# Editing a nanobody against DinB

The target is the damage-inducible protein DinB from Spirochaetota, possibly just one domain of it.

Target sequence: MKLVLQRLAEYNDQAATAMLNIIAAAPADLASQDVGVYFKSIDGITEHMAWAIALWLQRYASFGSYACLAGQAIISADLQALRATIKGDRAKTIALLRETGALLSRFVAELPESEFERRVRYRSTNGQELERTLWHTIFQVLNHGTHHRGEISAILDQHGIANDFNSFVSYVS

Starting nanobody, numbered sequentially along the chain: QVQLQESGGGLVQPGGSLRLSCAASGSTFSDYTMGWYRQPPGKQREWVATINTRGRTFYADSVKGRFAISRDNAKNTVYLQMNDLKPEDTAVYYCNAGTKTEESWGQGTQVTVSS

Predicted starting complex, target first:
């Protein structure tokens, strides 16, 4: 269990970094263009990706005492204020997604094997109390990253921008 | 891979029109998504318009309603019809061609909108 999720977390971080290098070089009008998807644009999807990992990292910090999360600014940040800070600011969004992706990968790497099957409780964004198995939530956040990278890749394809960041086996050789 | 040559730039008065052309050679043109980008004096290159392999078009907000991109696969050519030109449209215009794994750029053509 741990080795698989650890490799997926490494892939999530590295694939996002490759994607973000492409996005950082893209013209602003292209990245902000509303293309008719739910999060509207490359920028909108990227903002959502960064937000989602930040939210989960705060949840993970509430589930136990994990050294890699302790003292990190993102763990104590006001998430609503953070969302306002990155909205419409591509450089800050890129920096946040890189930071949170790296921290998530480190969290999974340092998480003891015995923790993966542990039951955890948290409140959904709608206020509903939920109970889940910890590794299911880790898989969900990593799978969520893959889903949205797929959306961004499709938008890049529509503009003829070369991109090749969605091949897991290329990162784990 | 694909080689691109732009033409049709020049000096035009505000409110005027120009049509840019980009001729492609060296590869199968119909496989490429084609685009126009521009670099205004002293500014970063910015996206103008895209036409994909299926003929779907996309435009930057600053040119929507004034510019039209089209392609003629039989002539291996993409066009940019520019109407109601403004001084802020002054730039070097670049043709772009891309696939999943490949991008190519033309040398650029100057468009100057001045009274």
């Amino acid at each position: 269990m741990k080795l698989v999720l650890q490799r997926l977390a490494e892939y999530n971080d590295q694939a996002a970094t490759a994607m973000l290098n492409i996005i950082a070089a893209a013209p602003a009008d292209l990245a902000s263009q509303d293309v008719g998807v739910y999060f509207k644009s490359i920028d909108g999807i990227t903002e959502h990706m960064a937000w989602a990992i930040a939210l989960w990292l705060q949840r993970y910090a509430s589930f136990g005492s994990y050294a890699c999360l302790a003292g990190q600014a993102i763990i104590s940040a006001d998430l609503q204020a953070l969302r306002a800070t990155i909205k419409g600011d591509r450089a800050k969004t890129i920096a946040l997604l890189r930071e949170t992706g790296a921290l998530l990968s480190r969290f999974v790497a340092e998480l003891p094997e015995s923790e993966f099957e542990r039951r955890v409780r948290y409140r959904s964004t709608n206020g509903q109390e939920l109970e889940r198995t910890l590794w299911h939530t880790i898989f969900q956040v990593l799978n969520h990253g893959t889903h949205h990278r797929g959306e961004i890749s499709a938008i890049l394809d529509q503009h003829g921008i070369a991109n090749d960041f969605n091949s897991f086996v290329s990162y784990v050789s | 891979q694909v080689q691109l040559q732009e033409s049709g730039g020049g000096l035009v008065q505000p409110g005027g029109s120009l049509r840019l052309s980009c001729a492609a050679s060296g590869s199968t043109f119909s496989d490429y998504t084609m685009g126009w980008y521009r670099q205004p004096p002293g500014k970063q290159r910015e996206w103008v318009a895209t036409i994909n392999t299926r003929g779907r078009t996309f435009y930057a907000d600053s040119v929507k309603g004034r510019f039209a991109i089209s392609r003629d696969n039989a002539k291996n050519t993409v066009y940019l019809q520019m109407n109601d030109l403004k001084p802020e449209d002054t730039a070097v215009y670049y043709c772009n061609a891309g696939t999943k794994t490949e991008e190519s750029w033309g040398q650029g053509t100057q468009v100057t909108v001045s009274s």

Every structure and every change in binding described here comes from computation, not measurement.

## Trial 1: E102N

Is E102N bad news for binding? No, the prediction is neutral. Glu102, in the binder's CDR3, only grazes the target's Gly160 and Ala162, and asparagine grazes Ala162 alone. With so little contact, the lost charge seems to matter little. The starting design remains the incumbent, the best design so far.

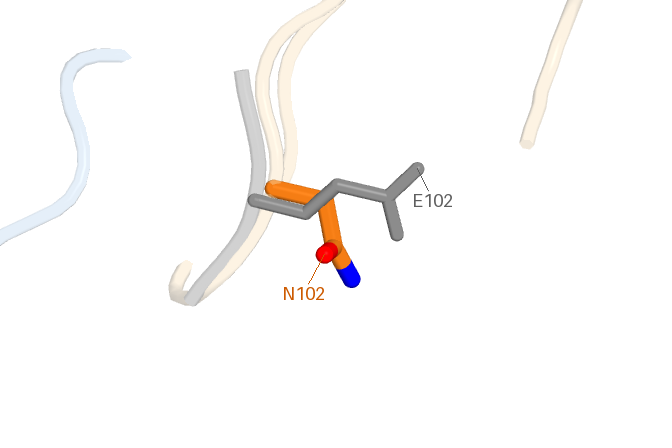
E102N, with the old side chain in gray and the new in orange; target residues, blue in these close-ups, are too distant to be drawn here. Throughout, dashed lines are the polar contacts of just the one model drawn; the discussion ignores those that don't recur across predictions.

## Trial 2: G98S

Does the G98S variant show enhanced affinity over the incumbent? No, predicted affinity is greatly diminished. Gly98 in CDR3 lies lightly against the target's Gly160, and with serine the complex cannot be modelled reliably. Glycine has no side chain and allows unusual backbone angles, so serine may crowd the target or distort CDR3. The edit is dropped.

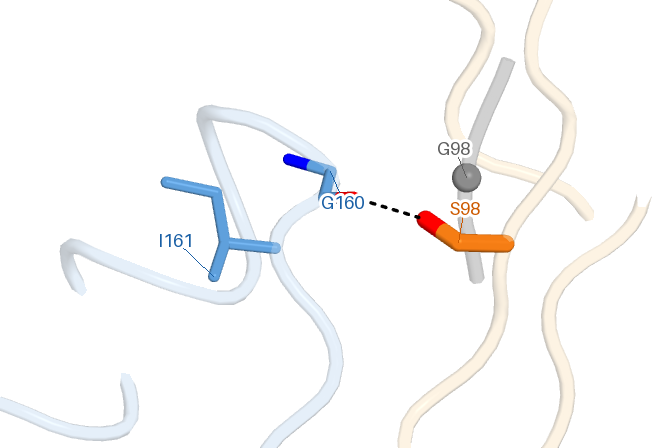
G98S beside the target's Gly160 and Ile161.

## Trial 3: K100V

If we make K100V, do we lose affinity? Yes, predicted affinity falls steeply. Lys100 in CDR3 forms a salt bridge with the target's Asp157, hydrogen bonds to Ser153 and Asn163, and pairs backbone to backbone with Asn163. The valine variant has no dependable placement on the target. A short, uncharged side chain presumably cannot serve this polar, acidic patch, and lysine stays.

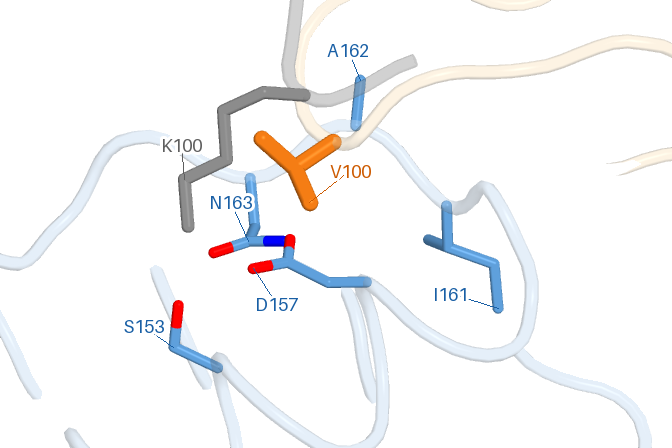
K100V laid onto the earlier design's pose, with the target's Ser153, Asp157 and Asn163 among the residues drawn.

## Trial 4: N96Q

Is N96Q bad news for binding? No, good news: predicted binding rises. Asn96, at the base of CDR3, only brushes the target's His159 and Gly160. Glutamine carries the same amide one carbon farther out, which appears to be the reach needed for its new hydrogen bond to the Gly160 backbone. The binder's Glu103 also gains a hydrogen bond, to the backbone of the target's Ala162. This variant becomes the incumbent.

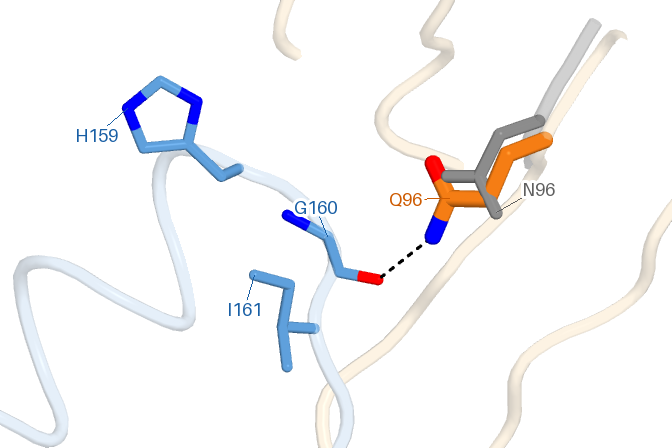
N96Q with the target's His159, Gly160 and Ile161.

## Trial 5: N52S

Does the N52S variant bind more tightly than the incumbent? No, modelled affinity is diminished. Asn52 in CDR2 hydrogen bonds to the target's Gln158, whereas serine holds no lasting contact, probably because it is too short. The binder's framework residue Trp47 also stops resting against the target's Asp29. We keep asparagine.

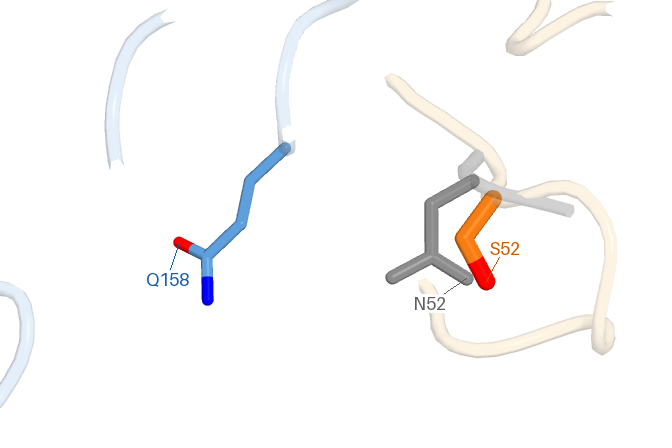
N52S and the target's Gln158.

## Trial 6: T50H and K100Q

If we make T50H and K100Q together, do we lose affinity? Yes, the computed loss is large. Thr50 in CDR2 sits against the target's His159 and hydrogen bonds to it, while Lys100 holds the salt bridge to Asp157. With both replaced, no trustworthy complex emerges. Histidine may be too bulky, and glutamine lacks the charge for a salt bridge, but we cannot divide the blame. Neither edit is kept.

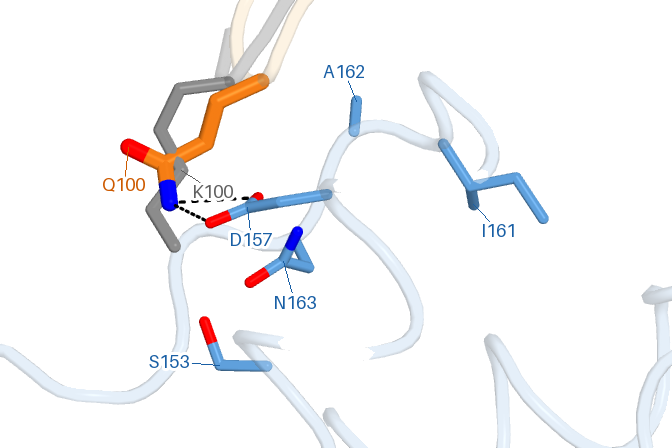
K100Q, one of the two edits, near the target's Ser153, Asp157 and Asn163.

## Trial 7: Y59R and T101I

Are Y59R and T101I bad news for binding? No, predicted binding is about the same. Position 59 in CDR2 skims the target's Gln33 as either tyrosine or arginine, and position 101 in CDR3 skims Ala162 as either threonine or isoleucine. Neither new side chain finds a partner, and the incumbent stands.

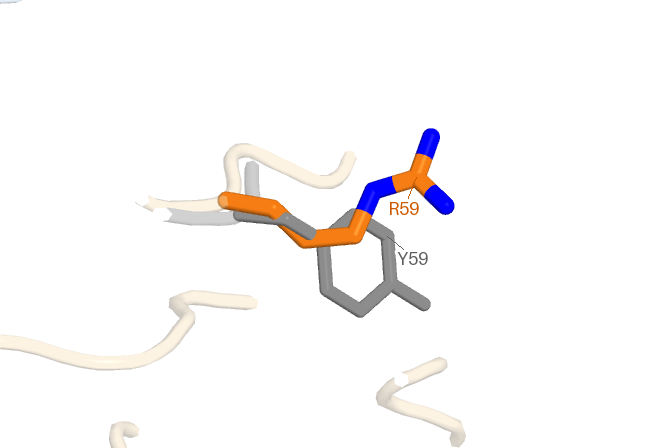
Y59R, with no target residue near enough to be drawn.

## Trial 8: T101Y

Does T101Y enhance affinity over the incumbent? Yes, the prediction shows a gain. Where threonine only grazed the target's Ala162, tyrosine lies against Asp164, farther along the same loop. The binder's Lys100 gives up its packing against Asn163 but keeps its polar bonds. Since isoleucine made no such contact in trial 7, the ring's reach and breadth probably matter more than hydrophobicity alone. The new incumbent carries N96Q and T101Y.

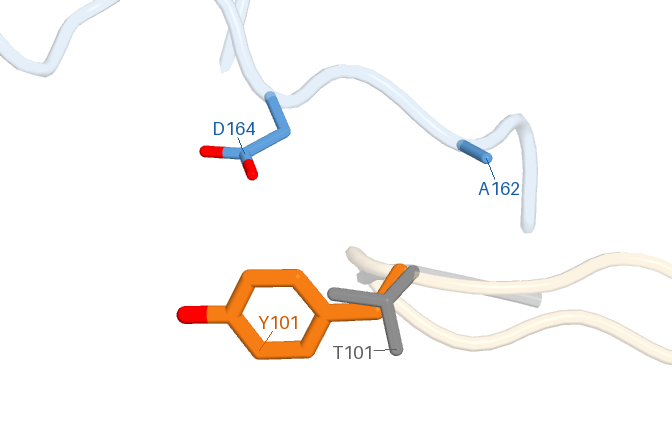
T101Y with the target's Ala162 and Asp164.

## Trial 9: Y101S and E103T

If we make Y101S and E103T, do we lose affinity? Yes, predicted affinity drops sharply. Serine at 101 loses the contact with the target's Asp164 and merely brushes Ala162. Threonine at 103, also in CDR3, still hydrogen bonds to the Ala162 backbone but no longer nestles against Ile161 and Ala162 as glutamate did. The binder's Lys100 gains packing against Asp157, evidently too little to compensate. Both shorter side chains give up contact, so either could contribute, and both edits are discarded.

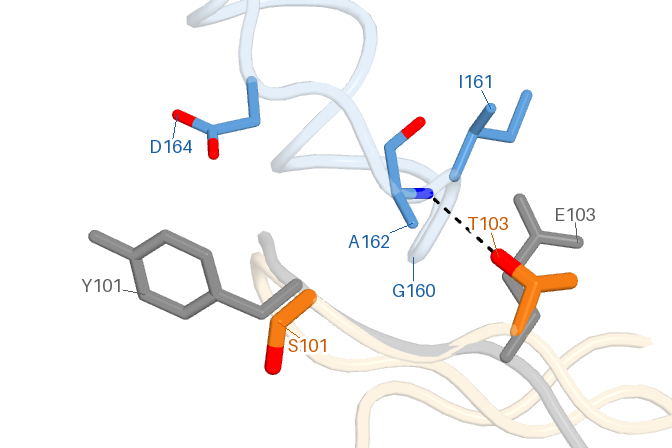
Y101S and E103T along the target's Gly160, Ile161, Ala162 and Asp164.

## Trial 10: T33G and G98H

Are T33G and G98H bad news for binding? Yes, modelled binding suffers badly. The binder's Thr33, in CDR1, rests on the target's His159 and Gly160, and Gly98 lies by that same Gly160. The variant cannot be placed with any certainty. Given trial 2, histidine at 98 is a natural suspect, though removing the side chain at 33 may also hurt. The incumbent is unchanged.

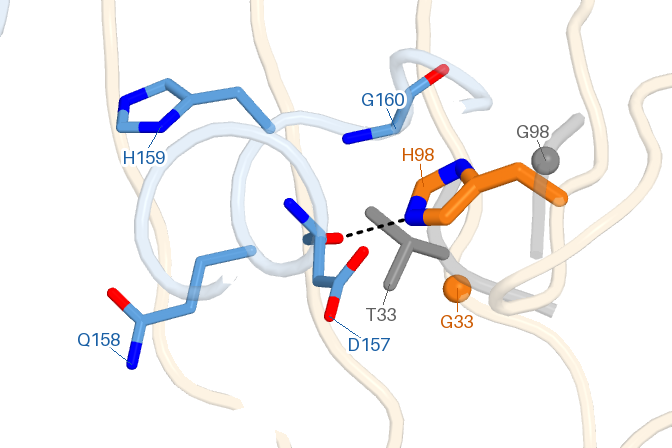
T33G and G98H near the target's Asp157, Gln158, His159 and Gly160.

## Trial 11: T33K

Does the T33K variant show enhanced affinity? No, it is predicted to bind less well than the incumbent. Lysine trades threonine's contact with the target's His159 for contacts with Asp157 and Gln158, and still touches Gly160. It forms no salt bridge with Asp157, so it may bring bulk and charge to the helix end without a compensating bond. Threonine stays.

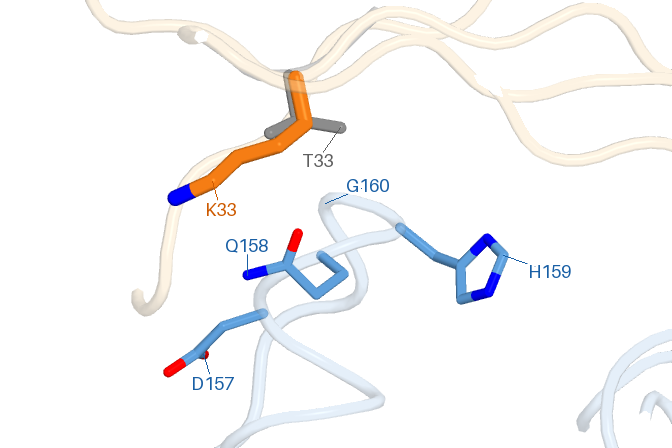
T33K against the target's Asp157, Gln158, His159 and Gly160.

## Trial 12: K100R

If we make K100R, do we lose affinity? No, predicted affinity holds about level. Arginine preserves the salt bridge with the target's Asp157, the hydrogen bond to Ser153 and the backbone pairing with Asn163. It exchanges lysine's other hydrogen bond to Asn163 for packing against that residue. Either long, positive side chain seems to serve, and with no clear gain the incumbent keeps lysine.

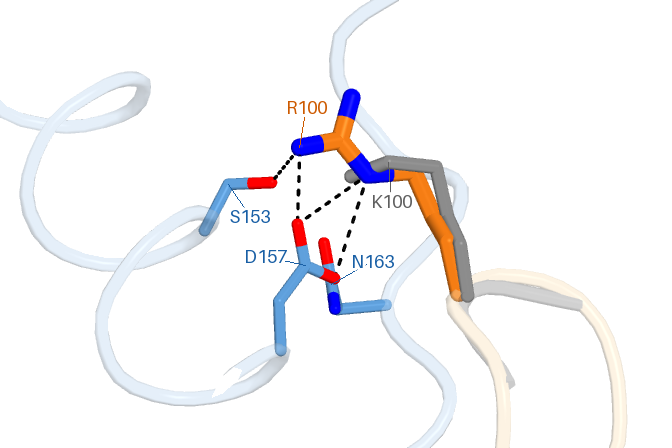
K100R with the target's Ser153, Asp157 and Asn163.

## Trial 13: G98S

Is G98S bad news now that Gln96 and Tyr101 are in place? Yes, predicted binding again suffers severely. Glycine's light touch on the target's Gly160 gives way to a complex that cannot be reliably modelled. The neighbouring edits have apparently not made serine any easier to accommodate, and it is rejected.

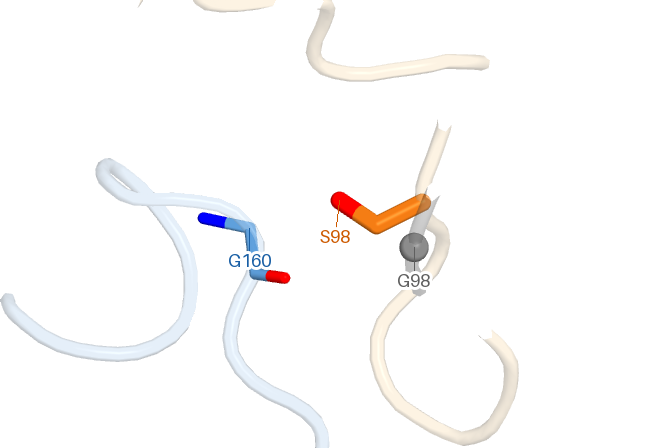
G98S beside the target's Gly160.

## Trial 14: G98N

Does G98N give enhanced affinity over the incumbent? No, computed affinity is far lower. Asparagine tolerates glycine-like backbone angles better than most residues, yet it too leaves the binder without a credible position on the target. This hints that space beside the target's Gly160 is the limit, though an uncertain structure cannot prove it. Glycine is retained.

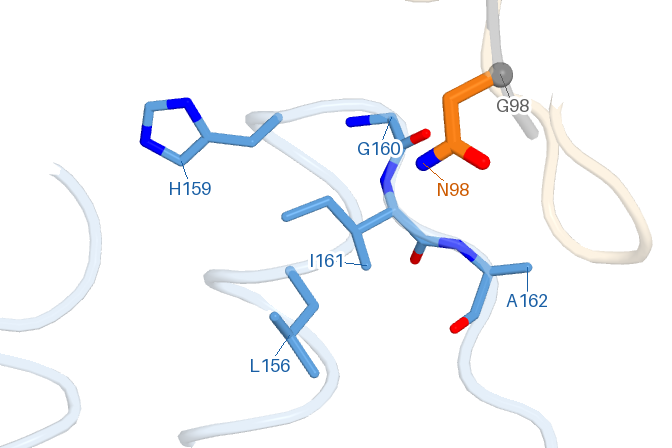
G98N laid onto the earlier design's pose, with the target's Leu156, His159, Gly160, Ile161 and Ala162.

## Trial 15: T33A and K100R

If we make T33A and K100R together, do we lose affinity? No, we gain a great deal in the prediction. The binder's Ala33 only lightly touches the target from Asp157 to Gly160, where threonine pressed against His159 and Gly160. Arg100 makes the bonds seen in trial 12 and also lies against Asp157. In CDR2, Asn52 now packs against the target's Gln158, and Arg56 gains a hydrogen bond to the backbone of Val35.

K100R alone was neutral on this same incumbent, so the gain points to T33A, either by itself or in partnership with arginine. A smaller residue at 33 may let the surrounding loops settle closer, which would also fit lysine's poor showing there. Both edits enter the incumbent.

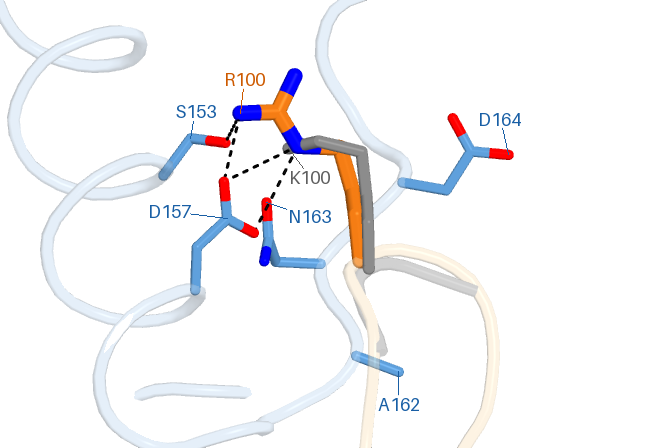
K100R, one of the two edits, with the target's Ser153, Asp157, Ala162, Asn163 and Asp164.

## Trial 16: E103I

Is E103I bad news for binding? Yes, predicted binding suffers greatly. Glu103 lies along the target's Ile161 and Ala162 and hydrogen bonds to the Ala162 backbone. Isoleucine loses all this and just grazes Gly160. Although those target side chains are hydrophobic, their exposed backbone seems to call for a polar partner. Glutamate stays.

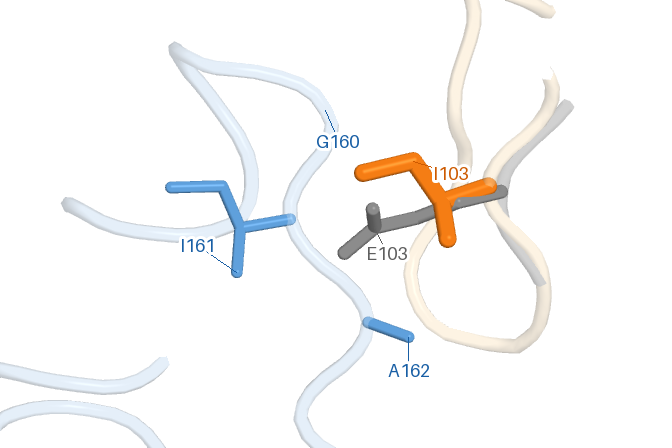
E103I with the target's Gly160, Ile161 and Ala162.

## What does this target want from a binder?

The best design carries T33A, N96Q, K100R and T101Y. It is predicted to bind far better than the start, with a confidently modelled interface.

Final sequence: QVQLQESGGGLVQPGGSLRLSCAASGSTFSDYAMGWYRQPPGKQREWVATINTRGRTFYADSVKGRFAISRDNAKNTVYLQMNDLKPEDTAVYYCQAGTRYEESWGQGTQVTVSS

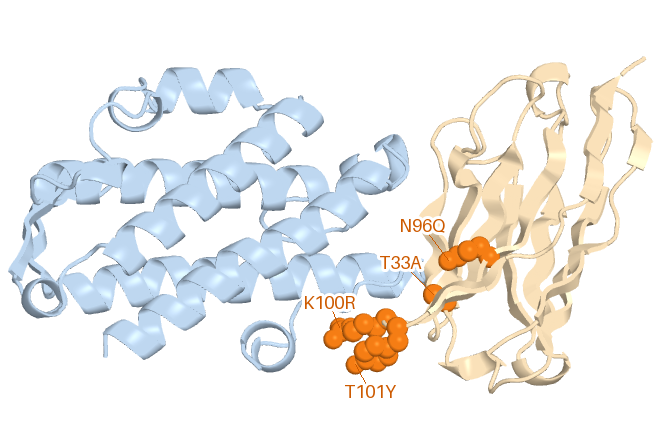
The final complex, with the target in pale blue, the binder in pale orange and the side chains that differ from the start as orange spheres.

The predictions favor a binder that grips the target's helix end and following loop, from Ser153 to Asp164, largely through CDR3. Binder position 100 needs a long, positive side chain for Asp157 and Ser153. Gln96 reaches the backbone of Gly160, Tyr101 offers a broad ring to Asp164, and Glu103 supplies both packing and a hydrogen bond at Ala162. Position 98 is best left as glycine, and position 33 does best as alanine, at least alongside Arg100.

In CDR2, the predictions favor keeping Asn52 for the target's Gln158. The binder's Thr50 and Phe58 meet His159, Arg56 and Tyr59 hydrogen bond to Val35 and Gln33, and the framework's Trp47 covers Pro27, Asp29, Leu30, Gln33 and His159, although none of these binder residues was edited alone. The side chains at 59 and 102 appear more forgiving.

The changes to avoid, by these predictions, are adding a side chain at 98, removing the charge at 100, placing lysine at 33, shortening 52 to serine, putting isoleucine at 103, and shrinking 101 and 103 together.